The target was the beta-hydroxyacyl-(acyl-carrier-protein) dehydratase FabA/FabZ from Desulfocurvibacter africanus.

Target sequence: MNRMRQEILAARLGEFGPLGEAYVGRFRFGHGFAGFAGHFPGYPLLPAVVQILVGQIVAEDLAQNETGAPLVAAAVEKAKFVREVRPGEEVLAECRRVMLKGCAGFEVRLSVNGEAASSFVLTAPQDAA

Starting minibinder: GKIDFSIILDGDEDSFTLRLRRKDNNKLIDKYIKFDDFMDGIEELKEEDPEAYEAFLAFFLLGGASEEKKEARIEALKQ

Backbone model:
Amino acid sequence: MNRMRQEILAARLGEFGPLGEAYVGRFRFGHGFAGFAGHFPGYPLLPAVVQILVGQIVAEDLAQNETGAPLVAAAVEKAKFVREVRPGEEVLAECRRVMLKGCAGFEVRLSVNGEAASSFVLTAPQDAA
Amino acid sequence: GKIDFSIILDGDEDSFTLRLRRKDNNKLIDKYIKFDDFMDGIEELKEEDPEAYEAFLAFFLLGGASEEKKEARIEALKQ
């Protein structure tokens, strides 16, 4: 069991679900959230890898509801981080299905108070074989 | 030339794969890093490919931070 996943789910505000053309989740990470530990003393910031995992969790829920099958593995493409996410801020994670190079994927955008914080694309990992 | 980053998430696993692609030659490096202790995994990259390590810190781990804050965090990692 991934402890970080459990901590993220505990930070959820309400249920995941559709909003316009996106599938969304809302989160608020308090000062006691495990992801802030050591990152960074005196200046807690939500780590980039945690933001990506937040997006993955929302995408998994979308995939589960459509096919009943969980998302097994995902590669992260085109990640950009443009705004710090601090404790107590409400995070909106928006997820949309996309097609990249013939493969199904998810475009994810995180925002705080309508300001973009990060964006990335989740696709199936490509095999080298 | 910059470095492209990918994270590969494997279901319920307690780790993720950090995939680094150098834009100038398309070389790929995969590192397996635990969520609970991802700073230690990043330190291993520091020894193997310092340029990739610095690029990762600047864009991925530190995300959006000012140069002053980046310097402080990088210094903390050097302990």

All structures and outcomes here were predicted by computation, and none was verified by experiment.

The first variant changed the binder's Phe35 to Trp and Glu54 to Ala. Phe35, in a loop, lay against the target's Val49 and Leu53, while Glu54, in helix 2, had no lasting contact. Computed binding went up, and this became the baseline. Trp35 kept both partners and added the target's Asn2, Met4 and Val50. Ala54 remained uninvolved, so the larger ring probably mattered more.

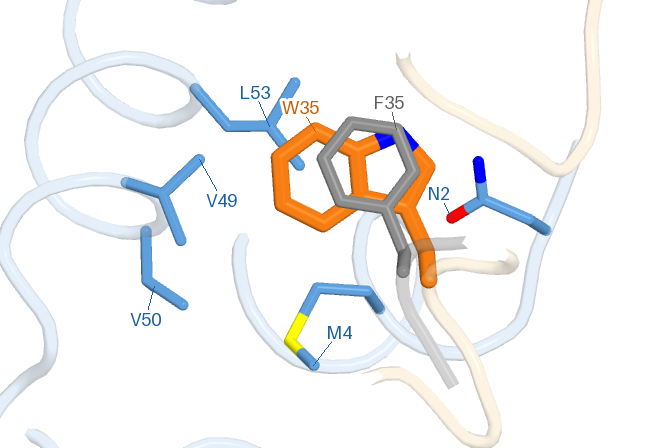
Phe35 to Trp, with the old side chain gray, the new one orange, and target Asn2, Met4, Val49, Val50 and Leu53 blue. Only one of the repeated predictions is pictured each time, with dashes for its possible hydrogen bonds; some don't hold up in repeat predictions, and the text doesn't count them.

Next came Ile8 to Val in strand 1, Phe59 to Asp in helix 2, and Gly64 to Ser in a loop. On the target, Ile8 had touched Pro125, Phe59 had covered Ala79 and Phe81, and Gly64 had skimmed Phe81 through Glu84. The calculation strongly disfavored the variant and could not place it reliably. Ser64 may have crowded a close approach, though no mutation was tested alone.

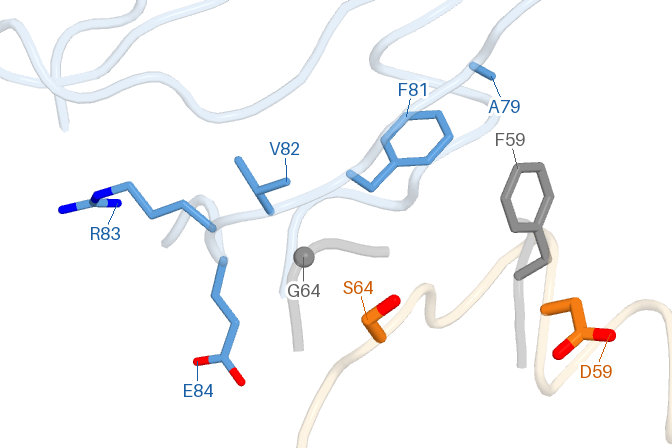
Gly64 to Ser and Phe59 to Asp on the earlier pose, near target Ala79 and Phe81 through Glu84.

Another variant combined Phe16 to Leu in strand 2, Phe59 to Tyr, and Arg73 to Phe in helix 3. Their respective target partners had been Val49, the Ala79 and Phe81 pair, and Tyr43. This was predicted to be very harmful. No dependable complex emerged, leaving no contacts to explain why.

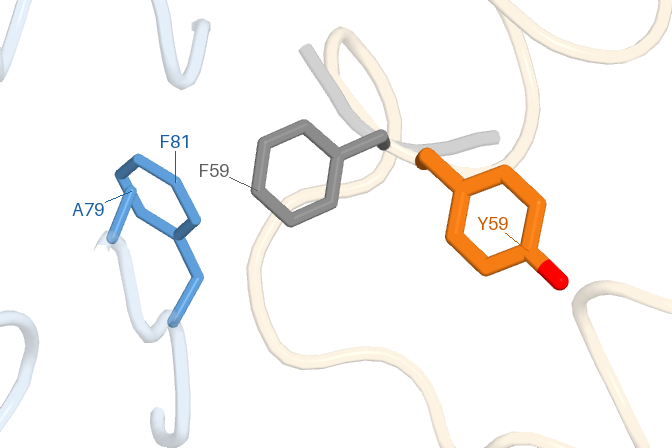
Phe59 to Tyr, beside target Ala79 and Phe81.

Arg73 to Leu was then tried with Asp12 to Lys and Leu57 to Ala. Arg73 had rested on the target's Tyr43, Leu57 in helix 2 had grazed its Phe40, and the loop residue Asp12 had been free. The variant was predicted to bind more tightly and became the baseline. Leu73 met both Phe40 and Tyr43, Lys12 reached the target's Val72, and Ala57 had no steady partner. Leucine plausibly suited the two aromatic rings.

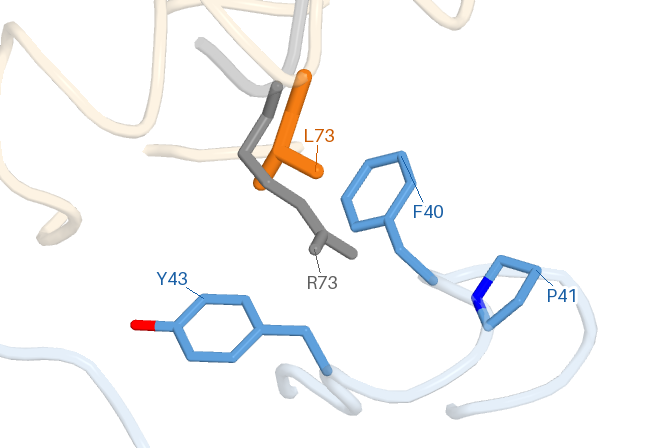
Arg73 to Leu, with target Phe40, Pro41 and Tyr43.

Ile8 to Leu, Leu9 to Tyr and Asp36 to His followed. On the target, Ile8 had touched Pro125; Leu9 had contacted Ile52, Gln56 and Val76 and paired backbones with Ala74; and Asp36, in a loop, had met Asn2 and hydrogen-bonded to Arg3's backbone. Computed binding fell sharply, and the binder's placement became uncertain. Tyrosine may have been too bulky for leucine's niche.

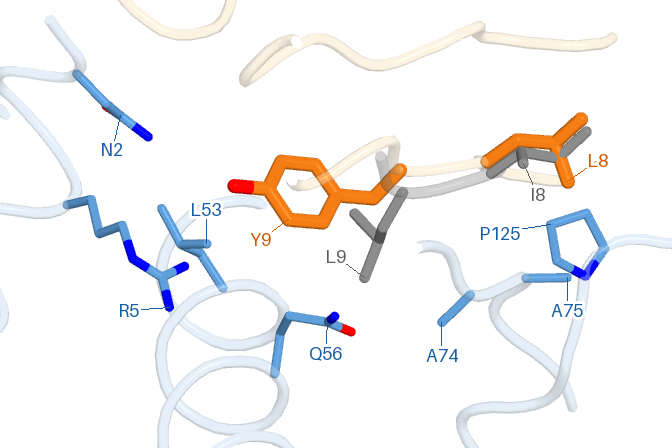
Leu9 to Tyr and Ile8 to Leu, near target Leu53, Gln56, Ala74 and Pro125.

The next mutations were Arg19 to Gln, Leu62 to Ile and Ala65 to Gln. Arg19, in strand 2, had formed a salt bridge with the target's Asp127, while Leu62 in helix 2 lay on its Phe40 and the loop residue Ala65 on its Glu84. The set was expected to hurt. The bridge vanished, Ile62 left Phe40, and Gln65 only brushed Glu84; any of these losses could have contributed.

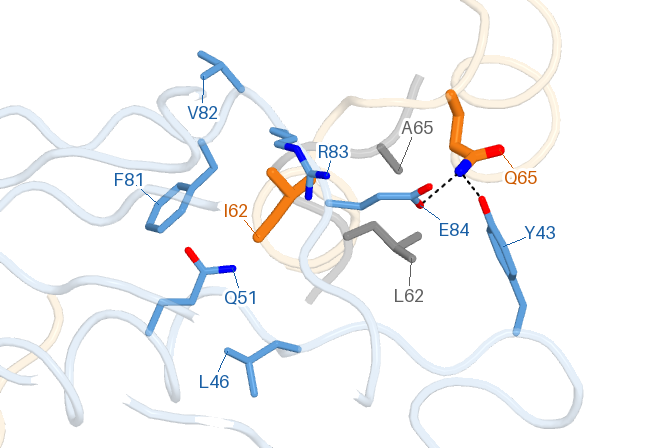
Leu62 to Ile and Ala65 to Gln, near target Phe81, Val82 and Glu84.

Ile7 to Leu was paired with Phe38 to Leu. Ile7, in strand 1, had held the target's Val76 through side chain and backbone, and Phe38, in helix 1, had touched its Val49. The pair was predicted to be harmless, and the baseline stayed. The leucines preserved those contacts, with Leu38 adding the target's Pro47, so similar hydrophobic groups apparently sufficed.

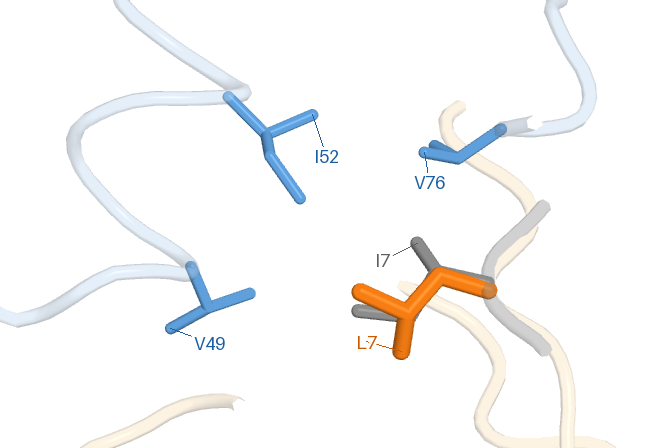
Ile7 to Leu, with target Val49, Ile52 and Val76.

Ile8 to Val returned alongside two helix 1 mutations, Met39 to Phe and Glu43 to Asp. Ile8 had contacted the target's Pro125 and Met39 its His39; Glu43 had no regular partner. The calculation favored this variant, making it the baseline. Val8 now touched the target's Ala75, and Phe39 spread across its Gly35, Ala37 and His39. A flat ring may have covered that patch better, although the mutations were not separated.

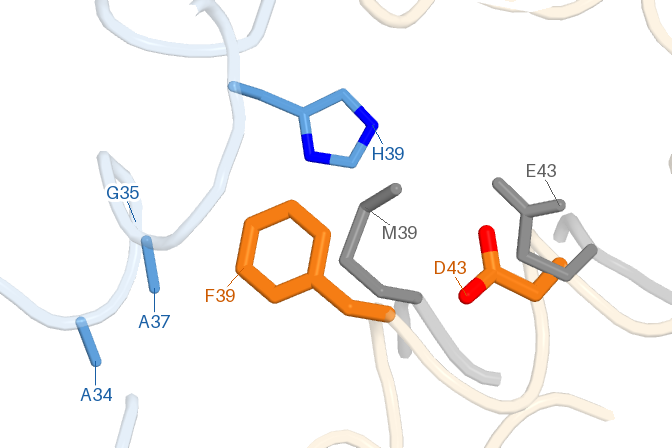
Met39 to Phe and Glu43 to Asp, with target Ala34, Gly35, Ala37 and His39.

Then came Phe39 to Thr, Ala65 to Arg and Lys69 to Ile. Phe39 had covered that same patch, Ala65 had met the target's Glu84, and Lys69, in helix 3, its Tyr43. The variant was predicted to bind far more weakly. With no trustworthy arrangement of the two proteins, the cause remained open.

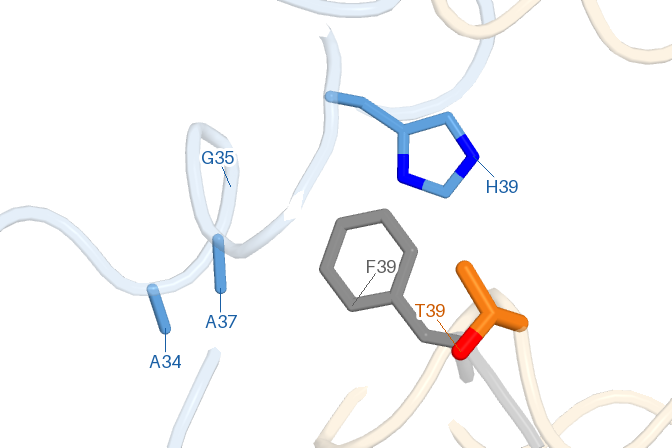
Phe39 to Thr on the earlier pose, with target Ala34, Gly35, Ala37 and His39.

Gly11 to Lys, at the end of strand 1, came with Lys12 to Ala and Phe59 to Leu. Gly11 had paired backbones with the target's Val72, which Lys12 also touched, and Phe59 had covered its Ala79 and Phe81. Computed binding hardly moved, and the baseline stood. Lys11 leaned on the target's Glu60 and Val72, perhaps compensating as Ala12 loosened and Leu59 retained only Phe81.

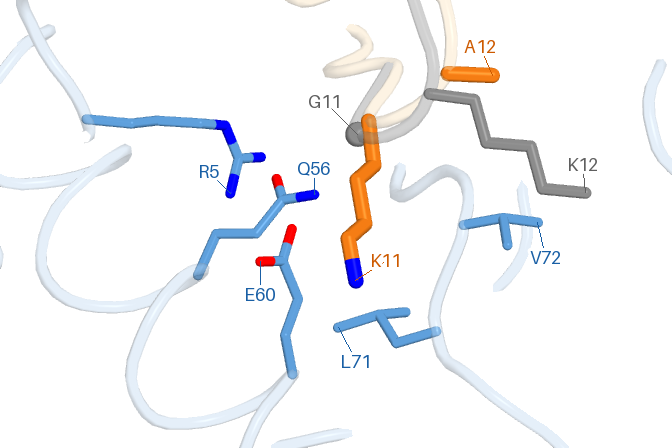
Gly11 to Lys and Lys12 to Ala, near target Glu60 and Val72.

Another variant carried Ile7 to Ser, Phe39 to His and Leu73 to Met. On the target, Ile7 had held Val76, Phe39 the patch around Ala37, and Leu73 both Phe40 and Tyr43. It was expected to hurt badly. Met73 kept its partners and the new histidine hydrogen-bonded to Ala37, but Ser7 let go, and strand 1 lost its backbone bonds to the target's Val72, Ala74 and Val76. Removing a hydrophobic anchor probably loosened the strand.

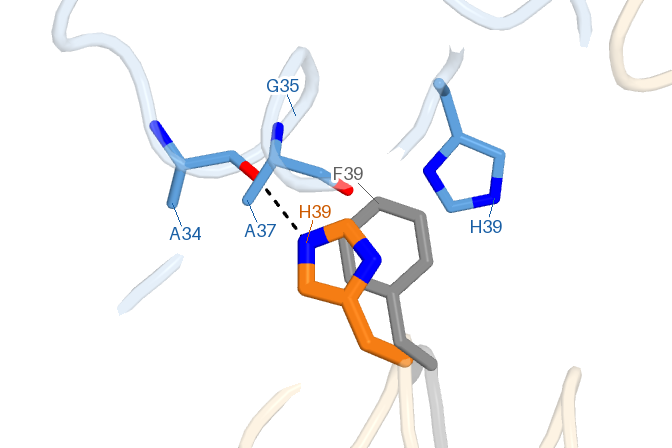
Binder Phe39 to His, facing target Ala34, Gly35, Ala37 and His39.

Gly11 to Phe was next, with Asp14 to Leu. Gly11 had bonded to the target's Val72, while Asp14, in a loop, had a hydrogen bond to its Asn2 and a salt bridge to its Arg5. Computed binding went down. Phe11 gained broad contact with the target's Gln56, Glu60 and Leu71 through Ala74, but Leu14 merely rested on Asn2. Crowding by the ring may have outweighed the added surface.

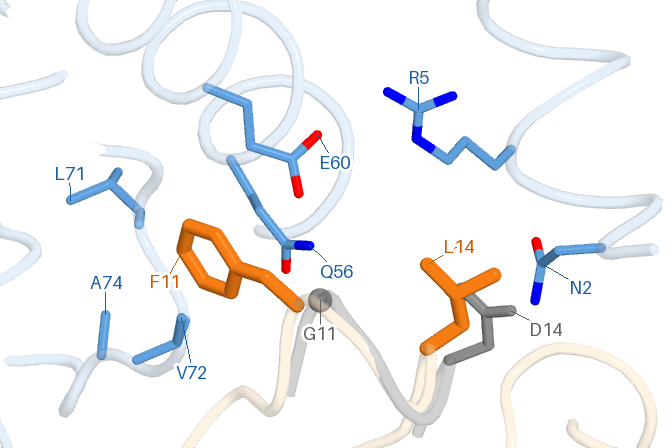
Gly11 to Phe and Asp14 to Leu, near target Asn2, Arg5, Gln56, Glu60 and Val72.

In helix 3, Leu73 to Tyr accompanied Leu77 to Met. Both leucines had touched the target's Phe40, and Leu73 also its Tyr43. The calculation was indifferent, so neither was kept. The replacements had the same partners, suggesting that this surface accepted various large, mostly nonpolar groups.

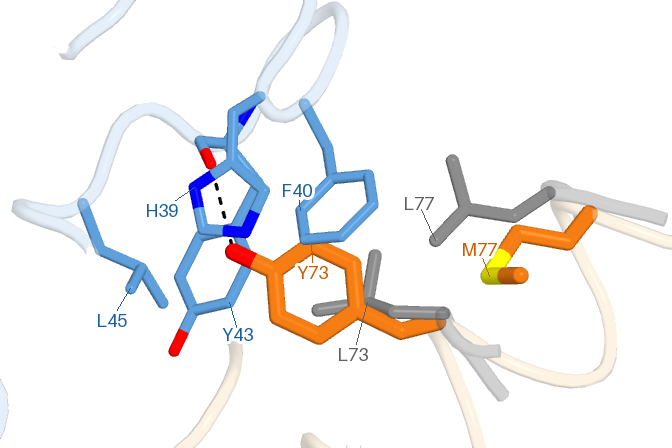
Leu73 to Tyr and Leu77 to Met, beside target Phe40 and Tyr43.

Asp14 to Pro, Phe38 to Leu and Phe39 to Asn came together. On the target, Asp14 had engaged Asn2 and Arg5, Phe38 had met Met4 and Val49, and Phe39 the Ala37 patch. The set was predicted to be harmless, leaving the baseline in place. Pro14 and Leu38 made only glancing contact, but Asn39 hydrogen-bonded to Ala37's backbone and the binder's Asp10 reached the target's Val72 and Ala73, possibly balancing the losses.

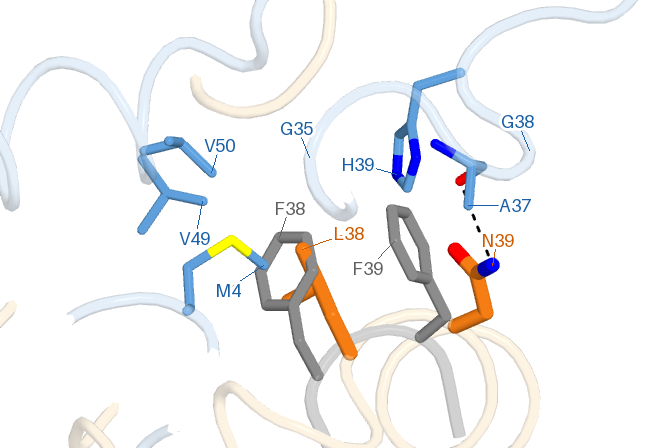
Phe39 to Asn and Phe38 to Leu, near target Met4, Ala37, His39, Val49 and Val50.

Gly11 to Ala was then combined with Phe59 to Glu. Gly11 had paired with the target's Val72, and Phe59 had lain on its Ala79 and Phe81. This variant was predicted to bind much more tightly and became the baseline. Strand 1 slid by two residues: Ala11 now paired backbones with the target's Ala74, and Leu9 replaced Ile7 opposite its Val76. The backbones of Lys12 and Glu13 gained hydrogen bonds to the target's Gln56 and Arg5, while Glu59 made little contact. The new strand register probably explained the gain, though either mutation could have prompted it.

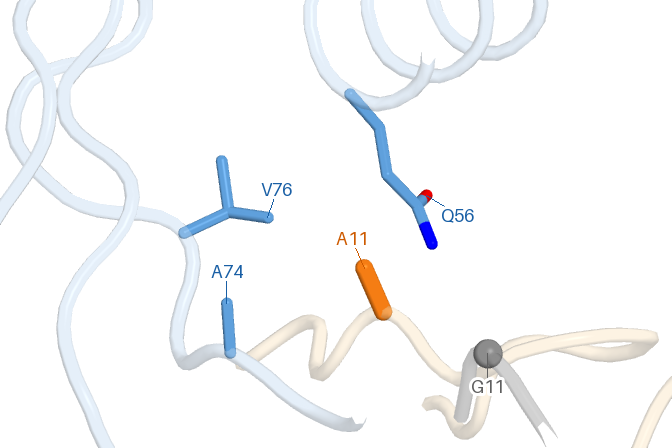
Gly11 to Ala, with the old binder laid onto the new pose, near target Gln56, Ala74 and Val76.

Ile42 to Leu and Leu77 to Lys followed. Ile42, in helix 1, had no persistent target contact, and Leu77 had rested on the target's Phe40. The calculation strongly disfavored the pair. Lys77 still reached Phe40, but strand 1 slipped back to its earlier register. A charge likely suited that ring poorly, although local contacts did not explain the slip.

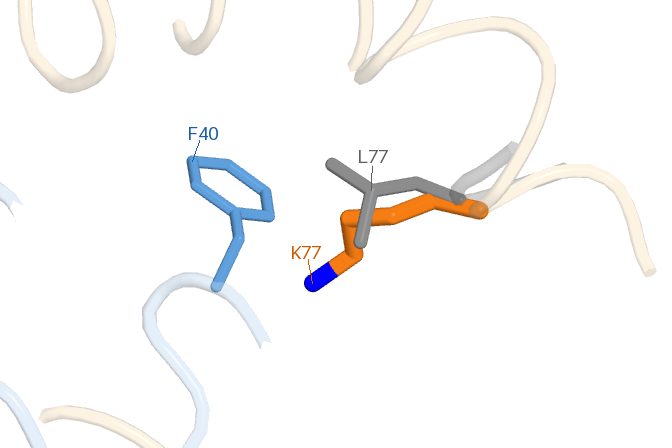
Leu77 to Lys, beside target Phe40.

Leu77 to Lys was also tried with Phe38 to Leu and Asp40 to Glu. Leu77 had touched the target's Phe40 and Phe38 its Val49, while Asp40, in helix 1, had been free. This was predicted to be harmful. Both contacts survived, but Lys12 lost the target's Gln56, and Trp35 lost its hold on Asn2 and Val50. Lys77, shared with the previous variant, was a plausible suspect.

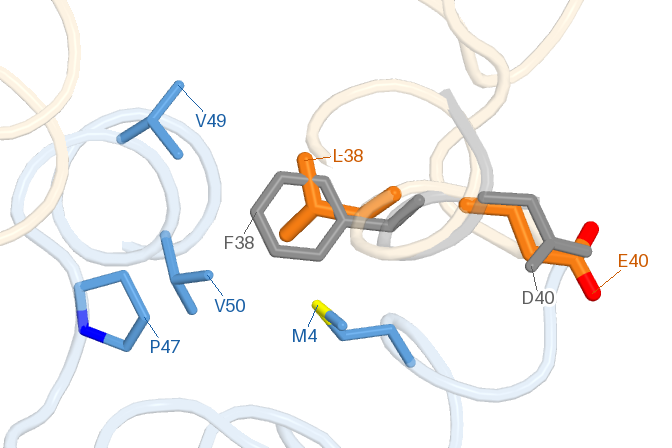
Phe38 to Leu and Asp40 to Glu, with target Met4, Pro47, Val49 and Val50.

Phe39 to Ile, Leu61 to Ile and Lys69 to Ser came next. On the target, Phe39 had covered the Ala37 patch, Lys69 had met Tyr43, and Leu61, in helix 2, had touched His39 and paired backbones with Ala48. The variant was predicted to bind far more weakly. Ile61 kept its partners and added the target's Phe40, but Ile39 and Ser69 made only faint contact, and strand 1 again slipped back. The smaller side chains may have left the binder too loosely seated.

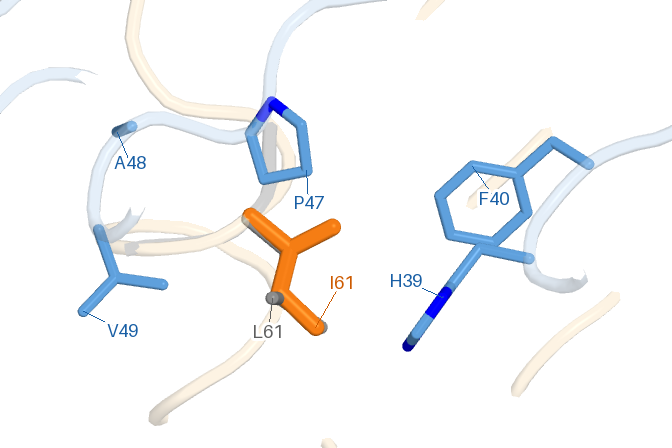
Leu61 to Ile, with target His39, Phe40, Pro47, Ala48 and Val49.

Asp14 to Asn was paired with Asp40 to Glu. Asp14 had hydrogen-bonded to the target's Asn2, and Asp40 had no steady partner. Computed binding went down. Asn14 bonded to the target's Arg5 instead, Glu40 stayed free, and strand 1 returned to its earlier register, which probably accounted for the decline.

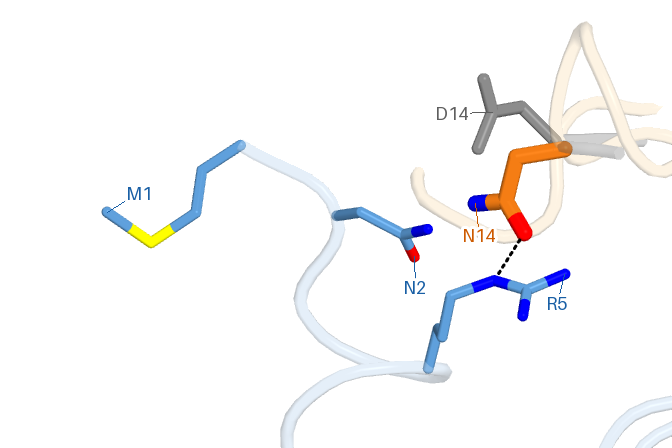
Asp14 to Asn, near target Met1, Asn2 and Arg5.

The best design was therefore the variant that added Gly11 to Ala and Phe59 to Glu. It also carried Val8, Lys12, Trp35, Phe39, Asp43, Ala54, Ala57 and Leu73 from earlier baselines, and was predicted to bind far more tightly than the start.

Final minibinder: GKIDFSIVLDAKEDSFTLRLRRKDNNKLIDKYIKWDDFFDGIDELKEEDPEAYAAFAAEFLLGGASEEKKEALIEALKQ

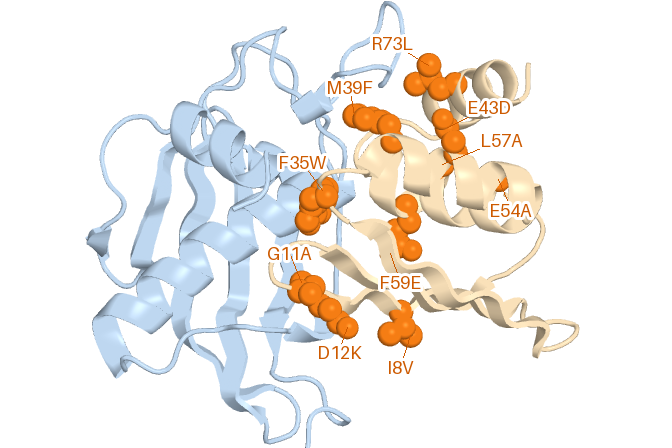
The whole final complex, with the target pale blue, the binder pale orange, and side chains that differ from the start as orange spheres.

The predictions favored a binder strand paired along the target's own, with Leu9 opposite Val76 and a small Ala11 opposite Ala74, followed by a polar loop bonding to the target's Gln56, Arg5 and Asn2. They also favored broad hydrophobic cover: Trp35 over the target's Met4, Val49, Val50 and Leu53, Phe39 on its Ala37 patch, and large, mostly nonpolar groups at binder positions 73 and 77 against its Tyr43 and Phe40. The binder's Phe60, Leu61, Leu62 and Gly64, all retained from the start, supplied further packing and backbone bonds. Variants with an aromatic ring at binder position 9 or 11, a lysine at 77, or larger residues at 64 or 65 were disfavored, as were those that undid the new strand register, though no single mutation was isolated as the cause.